Side-chain requirements of a nanobody modelled against a DUF3489 domain-containing protein

The target was a DUF3489 domain-containing protein from Pseudomonadota, possibly a single domain of it, with the sequence: MPDDKIEIENVNKPGRSERVDRAKYQAMRKALLATLPDEAPGLTVPDAKEALLPLLSDELFPQGATAGWWLKAVQLDLEAKGVIKRAPRKPVHLYRLAAS

The starting binder, a nanobody numbered sequentially along its chain rather than by an antibody scheme, had the sequence: QVQLQESGGGLVQAGGSLRLSCTTSGFTLSSLTISWFRQAPGEEREFVGAISGRGGSTDYADSVKGRFTISRDNAKNTFYLQMNSLKTEDTAVYYCAAADNEDLMSGWDDFYEYWGQGTQVTVSS

Co-folded model of the target and the binder:
Amino acid sequence: MPDDKIEIENVNKPGRSERVDRAKYQAMRKALLATLPDEAPGLTVPDAKEALLPLLSDELFPQGATAGWWLKAVQLDLEAKGVIKRAPRKPVHLYRLAAS
Amino acid sequence: QVQLQESGGGLVQAGGSLRLSCTTSGFTLSSLTISWFRQAPGEEREFVGAISGRGGSTDYADSVKGRFTISRDNAKNTFYLQMNSLKTEDTAVYYCAAADNEDLMSGWDDFYEYWGQGTQVTVSS
């Protein structure tokens, strides 16, 4: 049977992985990457969340439920994989690295 | 304002049992995943186990599997950690933590948004 889970990393927990729901992870990953600029400084986390909410499936994220948690999980994974990065600004901004 | 408060800690002999409670203030936690962590002096915080939101799936660290049980009472907004067959190495401060993801089964403390103050459990030989 297809695996309903996907392994994710965490930039704060090097060398470790956890398993999360594949469908929700992939939907948030797609939404976040579609939202973030590909140049620094990018967007703050709250601004990114606001912008990506309309891109999320209501089936997977009813009324935006759990979107904040999933954004953080995807952020930590993509930072660990070098797909996105934090700009050195206050508040923290996120942007995509060029090979997205 | 979300608060979690542990209670039920204390001194117990090895081989004994103890039940910890985690109560909430401010809202219903029925859709949150609750986890227990522990930290012994000089050690990093260690995952003990978790119970998912309304589905009630559980997972446990290998070191406690078969001895510890997590349960919930939604009517009382209270979660429990039943600890049986206690060993001296179970001595630690125990924390309950919550995540706004009803399907979470993770030992990563970053994934938990809300934390209690901790309750001390001391297991004597």

All structures and binding outcomes described here were computed, and none was measured in an assay.

The first mutant combined S106A and D110E in the binder's CDR3 loop, and its predicted affinity for the target fell. In the starting design, Ser106 had only grazed the target's Glu18, whereas Asp110 had formed a hydrogen bond to the target's Asn12 and rested against its Leu76. The mutant could not be placed reliably on the target, so its contacts were unknown. Glutamate keeps the charge of aspartate but reaches one methylene further, which may have spoiled that fit, although loss of the serine hydroxyl could also have contributed. The starting design was retained.

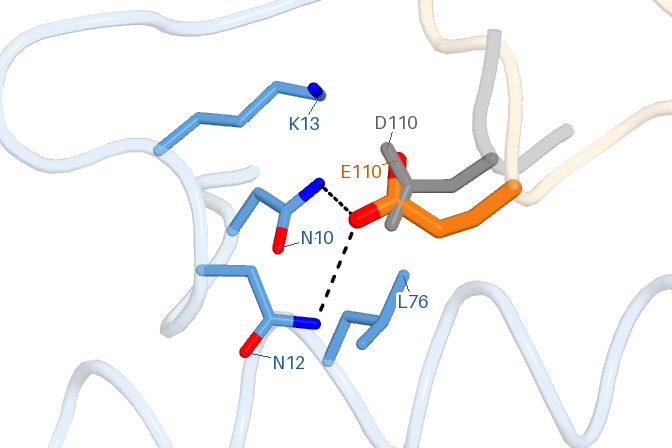
The D110E site, with the old side chain in gray, the new one in orange, and target residues Asn10, Asn12, Lys13 and Leu76 in blue. Only one of the repeated predictions is pictured each time, with dashes for its possible hydrogen bonds; the text counts only contacts that most of the models share.

For D109T, the computed verdict was essentially unchanged binding. The binder's Asp109 had formed a salt bridge with the target's Lys13, which the neutral threonine only brushed. The bridge therefore seemed to contribute little, as is common when a charge pair competes with water. The mutation was not carried forward.

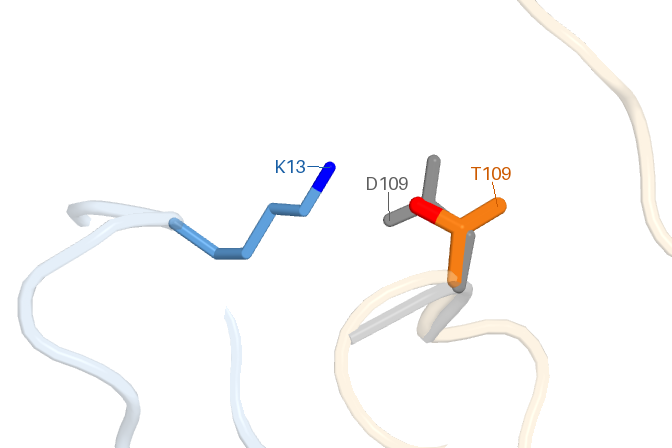
D109T beside Lys13 of the target.

The effect of D100K together with W108F was predicted to be unfavorable for binding. The binder's Asp100 had made only marginal contact with the target's Thr66 and Trp69, but its Trp108 had lain across a broad strand-and-loop surface formed by target residues Ile8, Glu9, Asn10, Lys13, Arg16, Ser17 and Glu18. No dependable complex emerged for the mutant. A phenyl ring would probably cover less of this surface than an indole, but that effect could not be separated from the charge reversal at position 100.

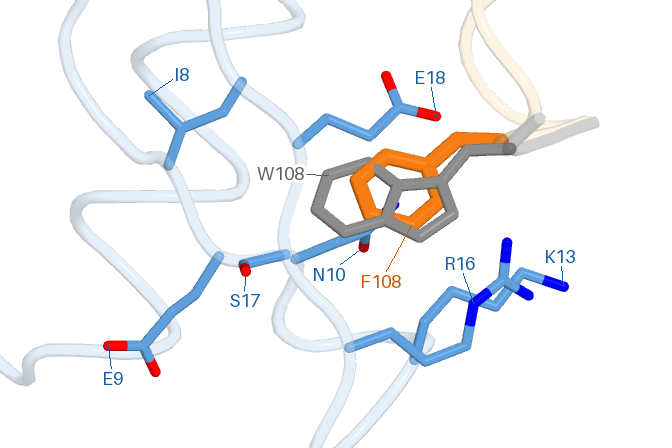
W108F among target residues Ile8 to Asn10, Lys13 and Arg16 to Glu18.

With L29F and W108F, modelled binding weakened. Leu29, in the binder's CDR1, had no persistent contact with the target, and the bound arrangement of the mutant was uncertain. Suspicion fell on the loss of the tryptophan, which this mutant shared with the previous one, although a bulkier residue at position 29 might have disturbed the nanobody itself.

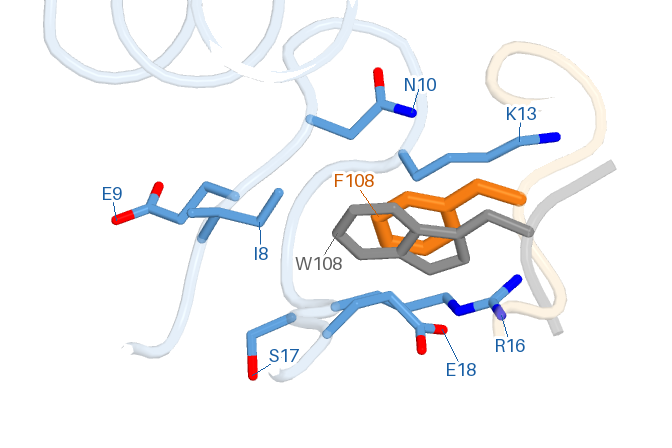
W108F in the mutant also carrying L29F, with target residues including Ile8, Lys13, Arg16 and Glu18.

The predicted interaction of the mutant carrying N101F and F111W lost a great deal of strength against the best design so far. Both original CDR3 residues had leaned on Trp69 in a target helix. The binder's Phe111 had also contacted the target's Ile8 and Ala73 and made a backbone hydrogen bond to its Trp69. The larger side chains may have crowded this region, but without a trustworthy model of the complex neither could be singled out.

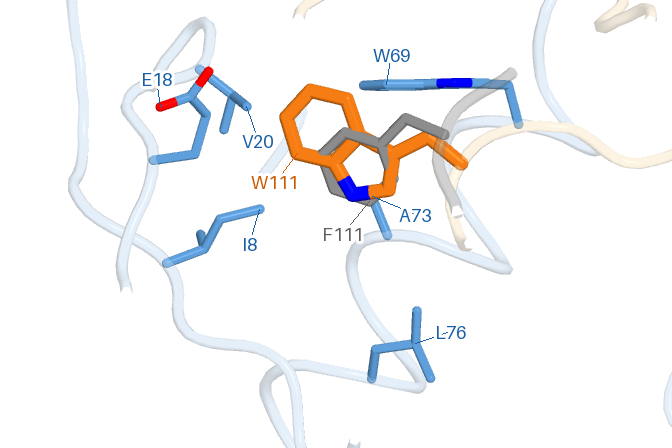
F111W with target residues Ile8, Glu18, Val20, Trp69, Ala73 and Leu76.

With M105K and D109E, the computed affinity stayed about where it was. The binder's Met105 had lightly touched the target's Glu18, and lysine found no lasting partner despite its complementary charge. Glutamate at position 109 kept only a faint contact with the target's Lys13 in place of the salt bridge, again suggesting that the bridge was dispensable. Neither mutation was kept.

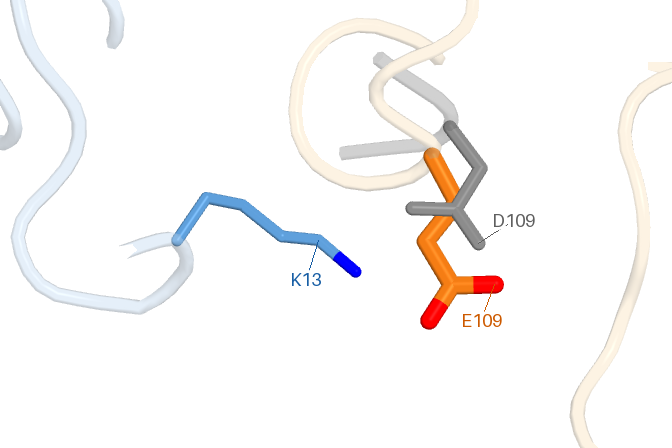
D109E next to the target's Lys13.

The verdict on D100S with S106T was a predicted reduction in binding. Both binder positions lay at the fringe of the interface, Asp100 near the target's Thr66 and Trp69 and Ser106 near its Glu18, and the mutant had no well-defined placement. Such slight contacts did not explain the loss, which may have reflected a change in the shape of CDR3.

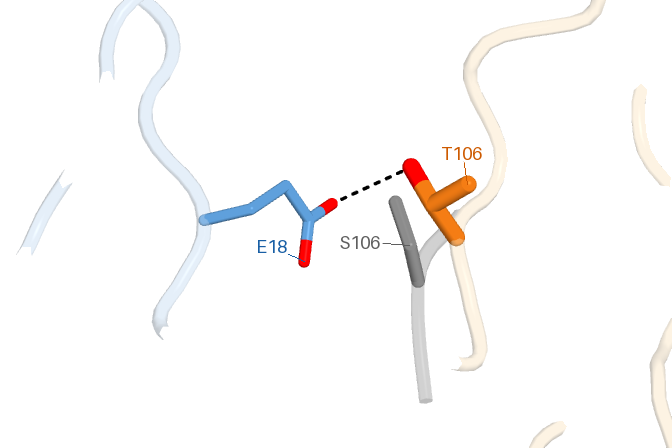
S106T and the target's Glu18.

Pairing D103E with E113L had a strongly unfavorable effect on modelled binding. In the binder's CDR3, Asp103 had made no sustained contact with the target, and Glu113 had only skimmed the target's Trp69. The mutant gave no reliable complex, and the original contacts offered no explanation for so large a change. One or both acidic residues might have helped to hold the loop in its binding conformation.

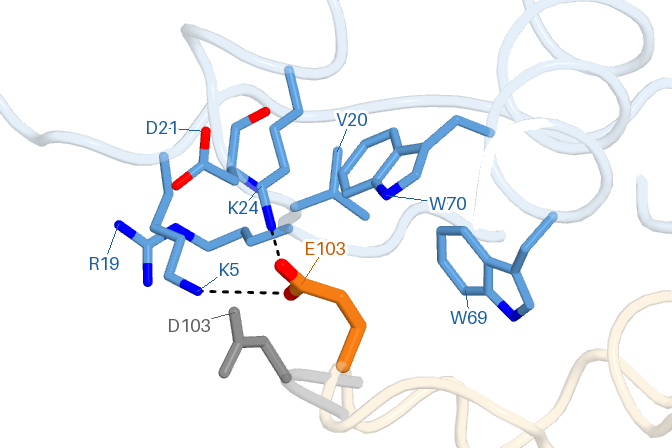
D103E with target residues including Arg19, Asp21, Lys24, Trp69 and Trp70.

With W108D and E113I, binding was predicted to weaken. The first mutation replaced the broad indole with a small charged group at a site bordered by the target's Glu9 and Glu18, and the second altered a residue in glancing contact with the target's Trp69. Lost packing and charge repulsion were plausible causes, but the new contacts could not be established, nor the two mutations disentangled.

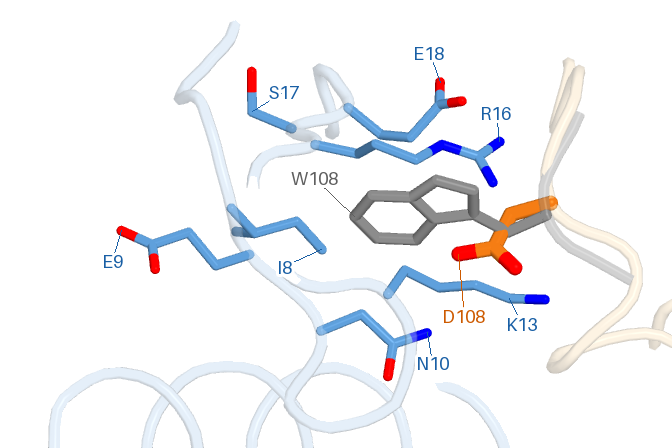
W108D, with the mutant laid onto the earlier design's pose, among target residues including Glu9, Lys13, Arg16 and Glu18.

The modelled interaction of the single mutant W108F lost strength against the best design so far, which was still the starting sequence. The extensive contact of the binder's Trp108 gave way to an uncertain binding mode, and here no second mutation could be responsible. Aromatic character alone was evidently insufficient, and the site appeared to favor the size and shape of the indole.

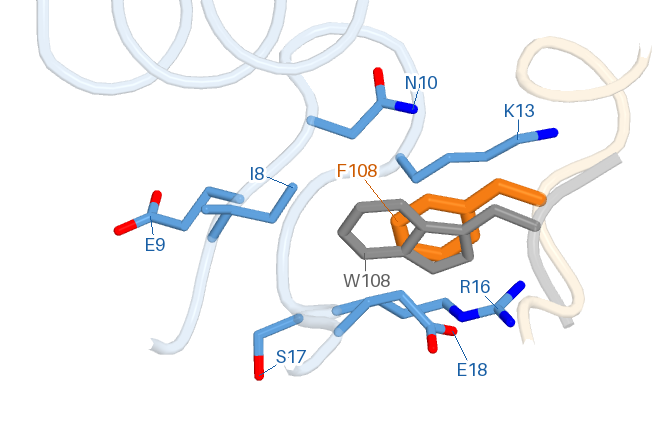
W108F alone, with the target's Ile8, Glu9, Asn10, Lys13, Arg16, Ser17 and Glu18.

With G53A and W108Y, the expected affinity fell sharply. Gly53, in the binder's CDR2, had not engaged the target consistently, and no convincing complex was obtained for the mutant. Tyrosine, like phenylalanine, has a single ring and probably could not reproduce the packing of tryptophan. The larger loss could have come from its hydroxyl or from an alanine restricting the CDR2 backbone.

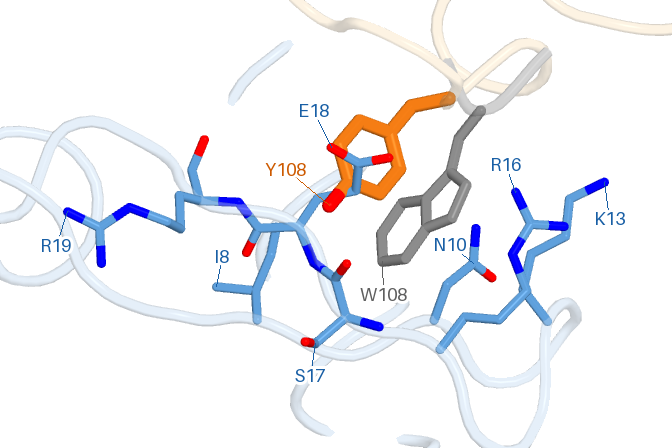
W108Y superimposed on the earlier design's pose, with target residues Ile8, Asn10, Lys13 and Arg16 to Arg19.

For E102P with G107T, the computed verdict was improved binding. Proline at binder position 102 stayed in light contact with the target's Thr66, as glutamate had been. Gly107 had merely brushed the target's Arg16 and Glu18, whereas threonine formed hydrogen bonds to both, along with a backbone hydrogen bond to Glu18, which lies in a strand. These bonds offered the most visible explanation, although proline might also have helped by stiffening CDR3. Both mutations were carried forward in what became the best design so far.

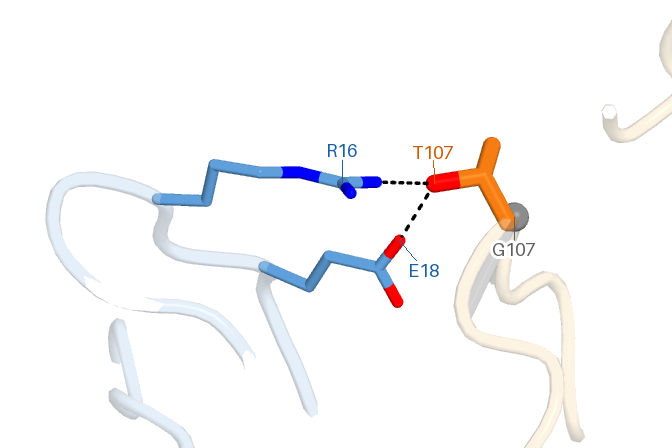
G107T with Arg16 and Glu18 of the target.

On this new background, the predicted effect of D103H was unfavorable. The binder's Asp103 had come just within reach of the target's Lys24, while histidine made no stable contact. Further along the loop, the binder's Asp110 lost a backbone hydrogen bond to the target's Lys72. The aspartate may thus have supplied a weak electrostatic attraction or supported the loop's conformation, the latter being compatible with the earlier mutant containing D103E. Aspartate was retained.

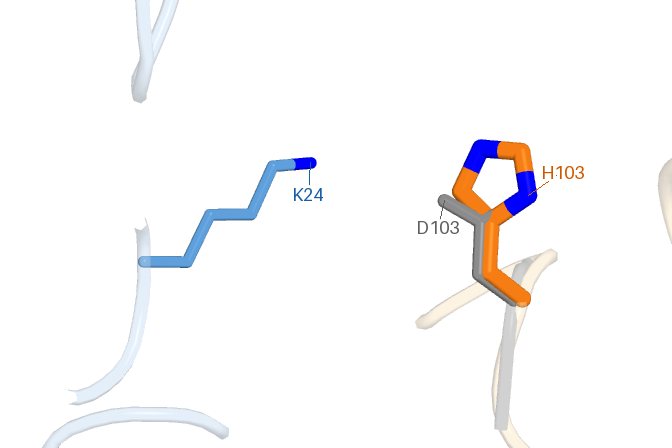
D103H and Lys24 of the target.

With T107V and D110A, computed binding weakened greatly. In the best design so far, Thr107 had hydrogen-bonded to the target's Arg16 and Glu18, and Asp110 to its Asn10 and Asn12, besides making the backbone bond to its Lys72. Valine resembles threonine in shape but lacks the hydroxyl, and alanine has no carboxylate. The mutant could not be positioned with any certainty, plausibly because polar anchors had been removed at both sites, though the share of each was unresolved.

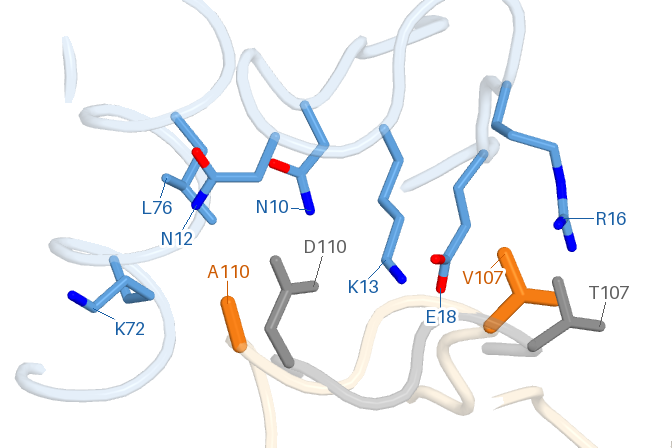
D110A and T107V with target residues including Asn10, Asn12, Arg16, Glu18 and Lys72.

The predicted interaction of the mutant bearing M105Y and T107E gained strength over the best design so far. Tyrosine at position 105 exchanged methionine's slight contact with the target's Glu18 for a slight one with its Trp69. Glutamate at position 107 kept the backbone hydrogen bond to the target's Glu18 but lost threonine's other hydrogen bonds. Elsewhere, salt bridges appeared between the binder's framework residue Glu44 and the target's Arg16, and between the binder's Asp110 and the target's Lys13, while the backbone bond to the target's Lys72 disappeared. The gain may have come from this wider adjustment, and could not be assigned to either mutation from this comparison. Both were carried forward.

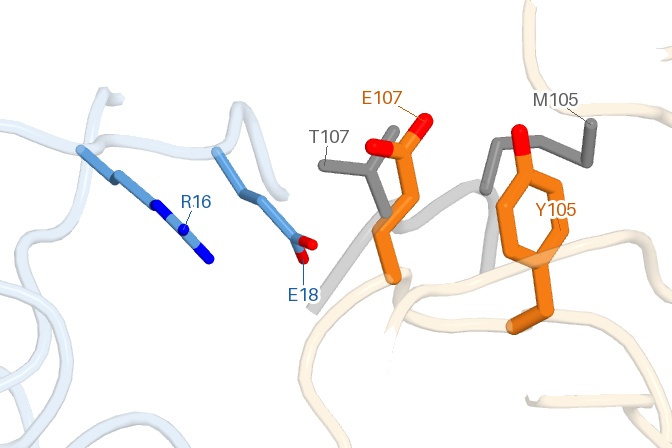
T107E and M105Y with the target's Arg16 and Glu18.

With E107T, which restored threonine while keeping Tyr105, the modelled affinity rose, and this mutant became the best design so far. Threonine preserved the backbone bond to the target's Glu18 and added a further hydrogen bond to it. The binder's Leu104 also settled against the target's Trp70, although its Asn101 lost packing with the target's Thr66 and its Asp110 lost the bridge to the target's Lys13. A small hydroxyl-bearing side chain probably suited the neighborhood of Glu18 better than another carboxylate. Because this design differed only by M105Y from the earlier one carrying E102P and G107T, the successive gains also implied a benefit from the tyrosine, which its slight contact did not explain.

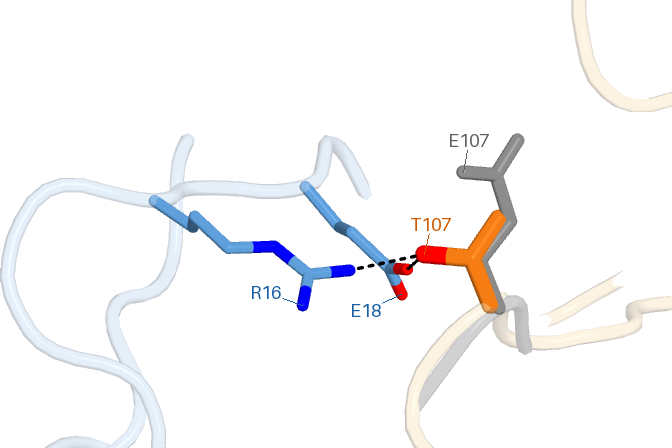
E107T beside target residues Arg16 and Glu18.

The verdict on W108D in this background was greatly reduced binding in the prediction. The binder's Trp108 had still covered the same target surface, from Ile8 to Glu18, and the aspartate mutant yielded no credible complex. As with phenylalanine and tyrosine, loss of the indole's packing was the likely cause, here perhaps compounded by a negative charge near the target's glutamates. The mutation was discarded.

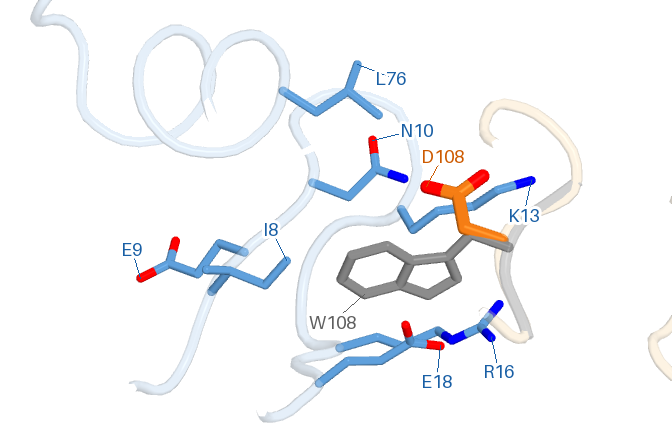
W108D overlaid on the earlier design's pose, with target residues including Ile8, Glu9, Lys13, Glu18 and Leu76.

The best design overall carried E102P, M105Y and G107T. It was predicted to bind far better than the starting design, through a confidently modelled interface, and had the sequence: QVQLQESGGGLVQAGGSLRLSCTTSGFTLSSLTISWFRQAPGEEREFVGAISGRGGSTDYADSVKGRFTISRDNAKNTFYLQMNSLKTEDTAVYYCAAADNPDLYSTWDDFYEYWGQGTQVTVSS

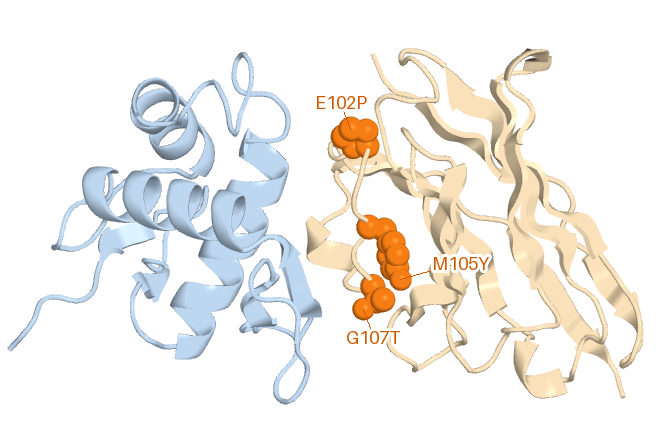
The whole final complex, with the target in pale blue, the binder in pale orange and the side chains that differ from the start as orange spheres.

Taken together, the predictions favored a CDR3 that joined two areas of packing with short polar side chains. Tryptophan at binder position 108 covered the target's strand-and-loop surface. On the target's helical surface, binder Phe111 lay against Trp69, Lys72, Ala73 and Leu76, binder Leu104 against Trp69 and Trp70, and binder Asn101 against Trp69. The binder's Ser106 and Thr107 hydrogen-bonded to the target's Glu18, and its Asp110 to the target's Asn10 and Asn12. Tyrosine was preferred to methionine at position 105, proline at 102 accompanied a gain without being tested alone, and position 109 tolerated the loss of its salt bridge to the target's Lys13.

The predictions argued most clearly against a smaller or charged residue in place of the binder's Trp108, and against histidine in place of its Asp103. On the less specific evidence of paired mutations, they also disfavored enlarging positions 101 and 111, lengthening or removing the acidic side chain at 110, and treating peripheral binder residues such as Asp100, Ser106 and Glu113 as free to vary simply because their starting contacts were slight.